Mutating a minibinder against a Dyadobacter sigma-24 subunit

The target is the ECF-subfamily sigma-24 subunit of RNA polymerase from Dyadobacter.

Target sequence: MNLKSLSDQHLVDAMRHDDGMAFREIYQRYWKKMYLLALRKVDDREAVESIVQDVFLRLWERRDLLQIDNLEAYLITSVKYSCINHFKSAMVREKYMAHAFAGYSDSICSTEEQLNASELMRNIEERLSHFPEKAQTIFRLHRLENQSTREIASQIQMPQRTVEHHLSLVVKALRVYLKDYF

Starting binder sequence: SKTLEEILAALKRILKGLNKIKDLLADIIENYKDPDDGVRYYEGLVKQYNMTLQEIKETKALIAKVEAML

Computed backbone of the complex, before any changes:
Amino acid sequence: MNLKSLSDQHLVDAMRHDDGMAFREIYQRYWKKMYLLALRKVDDREAVESIVQDVFLRLWERRDLLQIDNLEAYLITSVKYSCINHFKSAMVREKYMAHAFAGYSDSICSTEEQLNASELMRNIEERLSHFPEKAQTIFRLHRLENQSTREIASQIQMPQRTVEHHLSLVVKALRVYLKDYF
Amino acid sequence: SKTLEEILAALKRILKGLNKIKDLLADIIENYKDPDDGVRYYEGLVKQYNMTLQEIKETKALIAKVEAML
Repeated sequence: MNLKSLSDQHLVDAMRHDDGMAFREIYQRYWKKMYLLALRKVDDREAVESIVQDVFLRLWERRDLLQIDNLEAYLITSVKYSCINHFKSAMVREKYMAHAFAGYSDSICSTEEQLNASELMRNIEERLSHFPEKAQTIFRLHRLENQSTREIASQIQMPQRTVEHHLSLVVKALRVYLKDYF
Repeated sequence: SKTLEEILAALKRILKGLNKIKDLLADIIENYKDPDDGVRYYEGLVKQYNMTLQEIKETKALIAKVEAML
């Protein structure tokens, strides 16, 4: 069978049935385009290589769970999400450095600036701790690990509507807290 | 001082990263192709975008404070 002549949808369907050669053909069709897209967003070739590798690895790992109608659009969006995660990860060191300002500070204003992000995160975690453990788990899986309520429902074996209810309650409570904080 | 300049540089790098995240989120939102199946995901994207805008505003305010101390 000549895989190069098959449509994207035929390759996606084959990949869903564990056809590694279909996956390899998808990679060959799209890896350069994804690399160039990521390079325009991230000026770090090693990071771009990792981003592209992770996008295709995730496609393979989640092949059974995905309903892909447009393969190229899916891959483009996946690259954009991976770039966002790259920038979030790159800022962790900068945020730590900004919050380690205490040794230089000799005023209350400097202390308040130093504590902004750390204080906000501690206050969010403190508020979250007053919810049942299942609601806390649902919120963390949804917000920190980017899982859908359907994926969460399957993982913790709870009806999706129940997961959505817990998430809604926590999000509403945190919105009220954040509004008062600022 | 040298420590304040290091904090300012870190805040400016944070701001640069937040602006890149904002632009990527806006692009994903503008090109969202399946709003009916993904209303919850779309709303989540808009929430992330608005949170990023708020972080940008806060970071700019901190930069201004540090610059005034230099």

All structures here, and the outcomes judged from their interfaces, are computed rather than measured.

Step 1. What does I14D, in the binder's first helix, do to the starting design? Prediction: Predicted affinity falls sharply. Ile14 lies against the target's Met91, Glu94 and Lys95, whereas with Asp14 the binder cannot be placed reliably. Burying a negative charge beside Glu94 is a likely cause. The starting design remains the baseline.

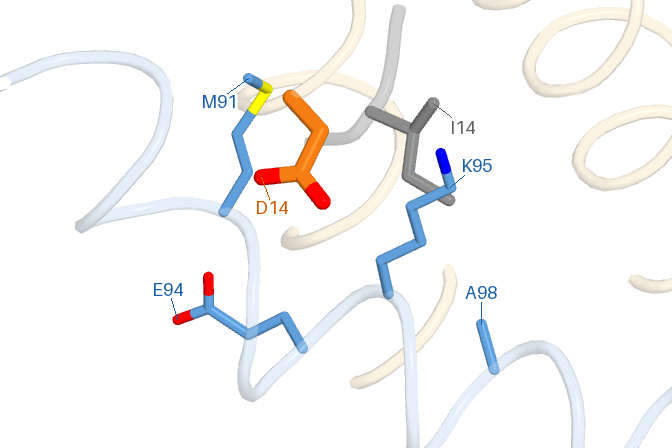
I14D, with the old side chain in gray, the new in orange, and target residues Met91, Glu94, Lys95 and Ala98 in blue. Each close-up shows one of several predicted models, with close polar atoms joined by dashes; the text goes by what most predictions agree on, which may be fewer bonds.

Step 2. How does the binder fare with I7A and I14R, both in the first helix? Prediction: It is a far poorer predicted binder, so the baseline stands. Again no dependable bound arrangement emerges. Alanine shortens a side chain that rested on the target's Phe101, and arginine brings charge to position 14. Either loss of nonpolar packing could be responsible.

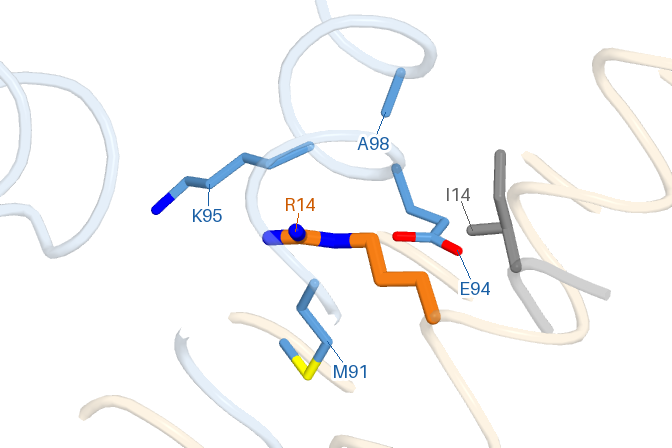
I14R beside target residues Met91, Glu94, Lys95 and Ala98.

Step 3. What follows from N50Y and M51E in the second helix? Prediction: Predicted affinity rises, and both mutations enter the baseline. Neither position has a consistent target contact before or after. The binder shifts, however, and its Gln48 gains packing and a hydrogen bond with the target's Tyr81, so the benefit may be indirect.

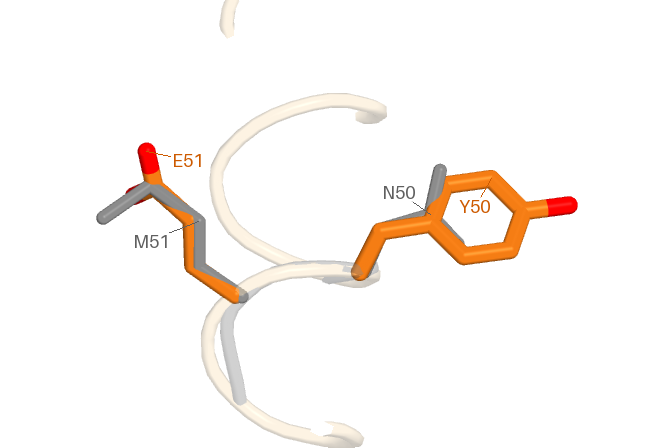
N50Y and M51E, with the old binder laid onto the new pose and no target residue near enough to draw.

Step 4. What happens with N31Q in the first helix, V39I in the connecting loop and Q48I in the second helix? Prediction: The variant is predicted to bind much more weakly and is dropped. Gln31 hydrogen-bonds to the target's Lys80, and Ile39 grazes His142 and Arg143. But Ile48 loses glutamine's hold on the target's Tyr81, and the binder's Asp27 switches its salt bridge from Lys80 to Lys41. These losses may outweigh the gains, though no mutation is tested alone.

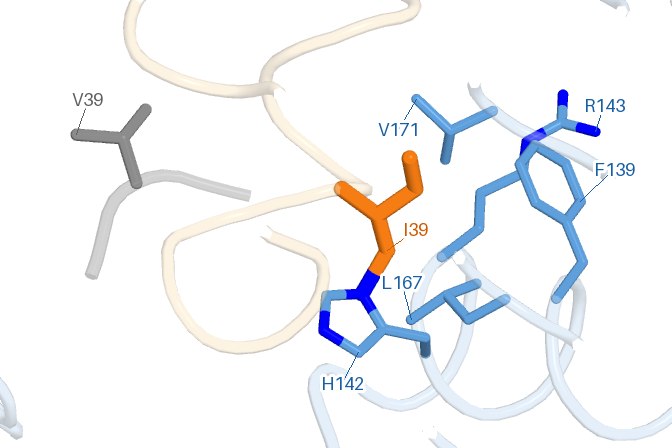
V39I, overlaid on the new pose, near target residues Phe139, His142 and Arg143.

Step 5. What is the effect of N31E together with the second-helix mutations L62V and V66M? Prediction: Predicted affinity falls, leaving the baseline as it is. Glu31 forms a salt bridge with the target's Lys80, but the binder's Asp27 loses its own. Position 62 leaves the target's Phe101 and Ala102, position 66 also leaves Phe101, and the binder's Tyr41 replaces Gln48 against Tyr81. With polar contacts merely exchanged, lost nonpolar packing plausibly explains the decline.

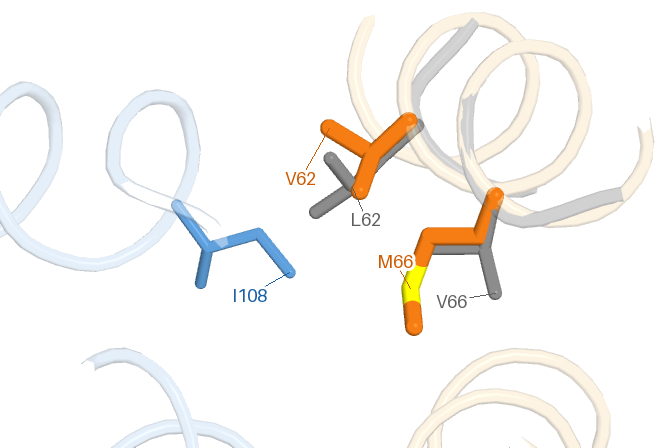
L62V and V66M, overlaid on the new pose, with target residue Ile108.

Step 6. Does K2W, near the binder's N terminus, matter? Prediction: It gives a better predicted binder, which becomes the baseline. Lys2 has no lasting contact, while Trp2 settles against the target's Tyr96 and Met97, whose aromatic and nonpolar surfaces probably suit its broad ring. The binder also shifts, bringing its Ala10 against Met97 and its Arg13 against Glu94.

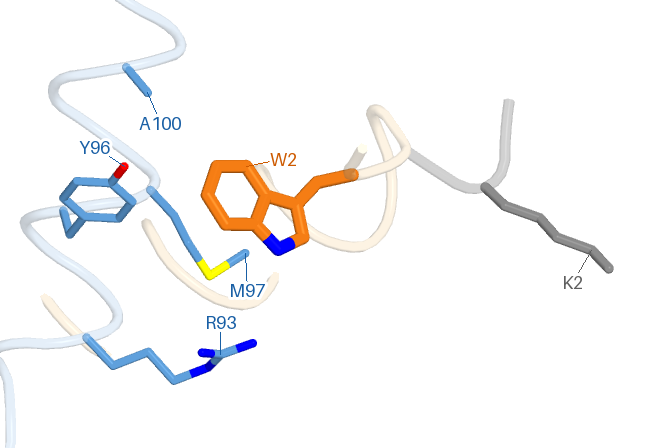
K2W, overlaid on the new pose, beside target residues Arg93, Tyr96, Met97 and Ala100.

Step 7. How does I14M perform alongside the loop mutation D36V? Prediction: Predicted affinity is about level, and neither is kept. Met14 meets the same target residues as isoleucine, suggesting that another nonpolar side chain can fit. Val36 removes a negative charge near the target's Glu164 but only brushes Tyr74, while the binder's Val39 loses its contacts with His142. Gains and losses may cancel.

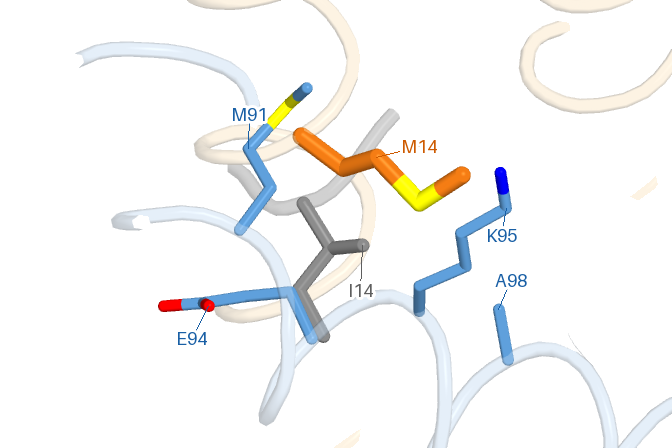
I14M among target residues Met91, Glu94, Lys95 and Ala98.

Step 8. What if I14M is paired with E6R, also in the first helix? Prediction: This pair is predicted to bind more weakly and is set aside. Met14 keeps isoleucine's partners and adds the target's Ala98, but position 6 loses a faint contact with Met97. As the binder moves, its Trp2 leaves Tyr96 and its Ala10 leaves Glu94 and Met97. Comparison with step 7 casts suspicion on E6R without isolating it.

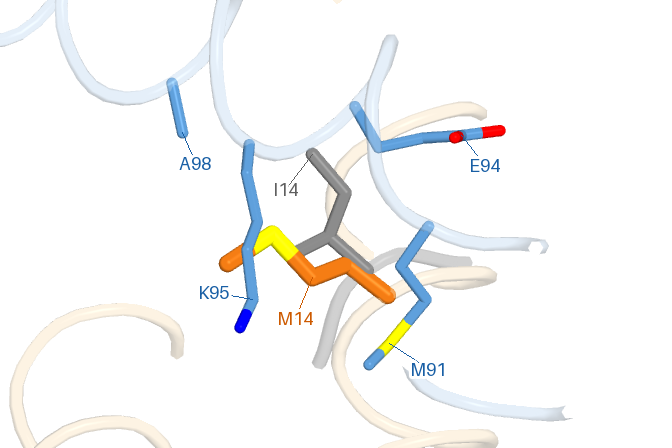
I14M with target residues Met91, Glu94, Lys95 and Ala98.

Step 9. What does G17K, midway along the first helix, change? Prediction: Predicted binding is essentially unchanged, so Gly17 stays. Glycine hardly reaches the target's Phe87 and Met91, while lysine lies against both and against Ala90. The contacts do not explain why this extra packing brings no benefit.

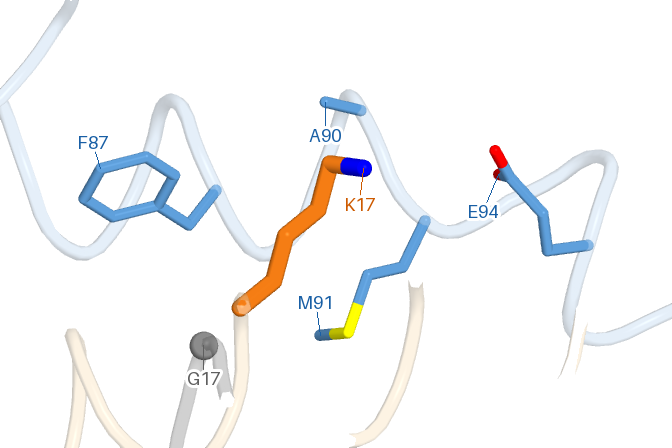
G17K beside target residues Phe87, Ala90, Met91 and Glu94.

Step 10. What comes of D36V, R40P and Y41D, all in the connecting loop? Prediction: The variant is predicted to bind far more tightly and becomes the baseline. Position 36 trades a like-charge encounter with the target's Glu164 for packing against Tyr74, Thr77 and Ser78. Position 40 gives up hydrogen bonds to the target's His142 and Asn146 to rest on Tyr81, and position 41 moves from skimming Thr77 to skimming Asn146. Proline may stiffen the loop in a shape that seats valine. No single mutation earns the credit, and D36V brings no net gain alongside I14M in step 7.

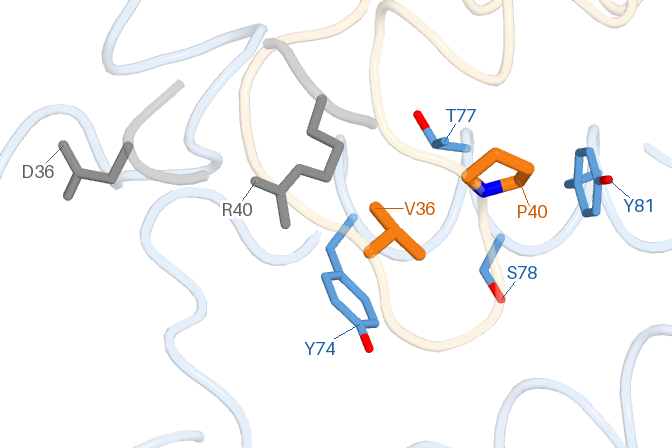
D36V and R40P, overlaid on the new pose, with target residues Tyr74, Thr77, Ser78 and Tyr81.

Step 11. Does Q54R in the second helix make a difference? Prediction: Predicted affinity holds steady, and Gln54 is retained. Glutamine only grazes the target's Glu113, and arginine only grazes Asp106 and Ser107, so the position seems peripheral. Elsewhere, the binder's Glu58 escapes the like charge of Glu113, while its Thr59 loses a hydrogen bond to Tyr104.

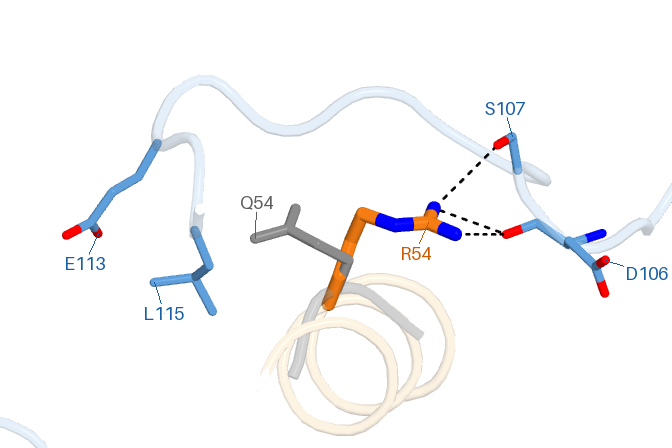
Q54R near target residues Asp106, Ser107, Glu113 and Leu115.

Step 12. How do L45A, Y49R and Y50A in the second helix affect the design? Prediction: They make a poorer predicted binder and are not kept. Ala45 scarcely reaches the target's Tyr81, which leucine covers, and Ala50 loses tyrosine's contact with Leu120. Position 49 has no consistent partner either way. The binder's Tyr42 also leaves Phe139 and Arg143, so reduced packing is a reasonable explanation.

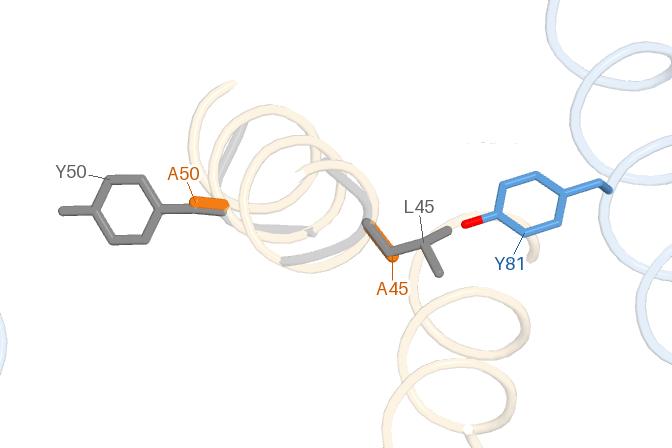
Y50A and L45A, overlaid on the new pose, with target residue Tyr81.

Step 13. What does G17K do now that the loop has changed? Prediction: The variant is predicted to bind about as tightly as the baseline, which keeps glycine. Lysine again turns glancing contacts into packing against the target's Phe87, Ala90 and Met91. Filling this space with lysine appears to add little with either loop.

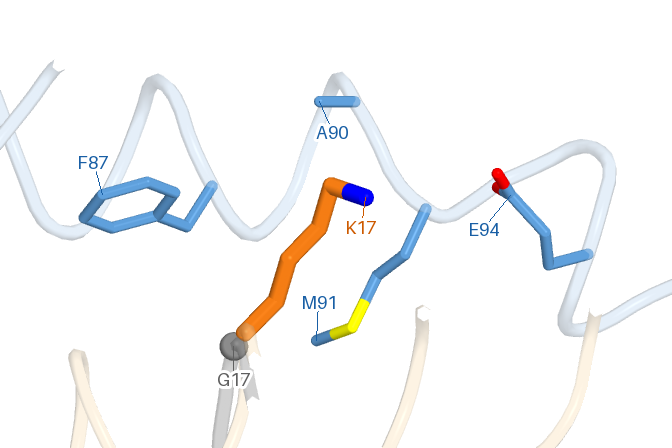
G17K with target residues Phe87, Ala90, Met91 and Glu94.

Step 14. What results from L24K, L25F and E30P in the first helix? Prediction: Predicted affinity falls steeply, and the baseline stands. Leu24 nestles among the target's Lys41, Lys80, Cys83, Ile84 and Phe87, but lysine keeps only Lys41 and Ile84. Phe25 retains leucine's contact with Ile84, and position 30 moves from the target's Arg175 to Leu178. Positive charge in a nonpolar site edged by lysines is probably costly, though proline may also disrupt the helix.

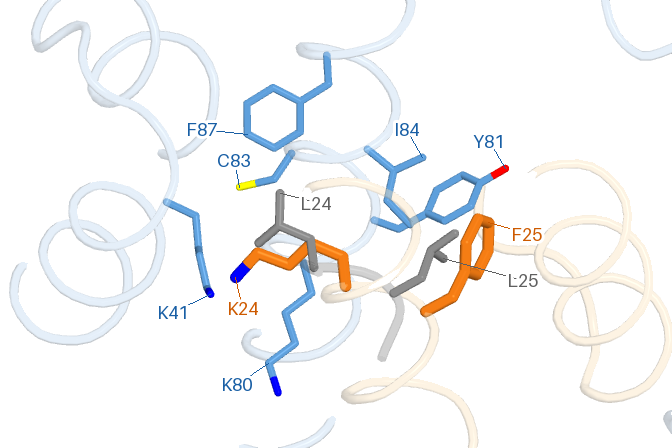
L24K and L25F among target residues Lys41, Lys80, Tyr81, Cys83, Ile84 and Phe87.

Step 15. How does the design respond to Y32D in the loop and T59S in the second helix? Prediction: It is a comparable predicted binder, and neither mutation is adopted. Position 32 exchanges its contacts with the target's Arg143 for a hydrogen bond to Thr77 and a salt bridge with Lys80. Ser59 lacks threonine's hydrogen bond to the target's Tyr104. The new interactions may simply offset those lost.

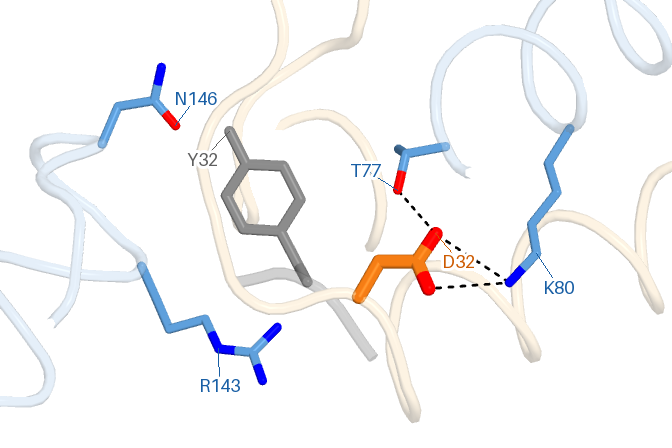
Y32D with target residues Thr77, Lys80, Arg143 and Asn146.

The best design overall comes from step 10 and carries K2W, D36V, R40P, Y41D, N50Y and M51E. It is predicted to bind far more tightly than the start, with a confidently modelled interface.

Final binder sequence: SWTLEEILAALKRILKGLNKIKDLLADIIENYKDPVDGVPDYEGLVKQYYETLQEIKETKALIAKVEAML

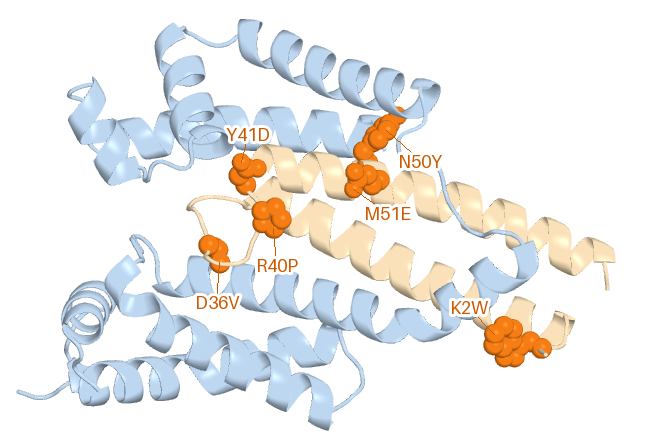
The final complex, with the target in pale blue, the binder in pale orange and side chains that differ from the start as orange spheres.

Against this target, the predictions favor a nonpolar helical face, with binder residues Ile7, Ile14, Leu18, Ile21, Leu24 and Ile28 following the target from Lys80 to Phe101. An aromatic Trp2 extends that face, and the binder's Arg13, Asp27 and Glu55 add salt bridges to Glu94, Lys80 and Lys95, respectively.

They also favor compact nonpolar loop residues, Val36 and Pro40, against the target's Tyr74 to Tyr81 stretch. In the second helix, they favor a hydrogen-bonding Gln48 beside the target's Tyr81 and hydrophobic bulk at positions 45, 50 and 62, although this evidence comes from combined mutations.

The clearest thing to avoid is charge at binder position 14. Charge at 24, proline at 30 and shortened nonpolar side chains at the interface are also suspect, since each appears in a poorer predicted binder.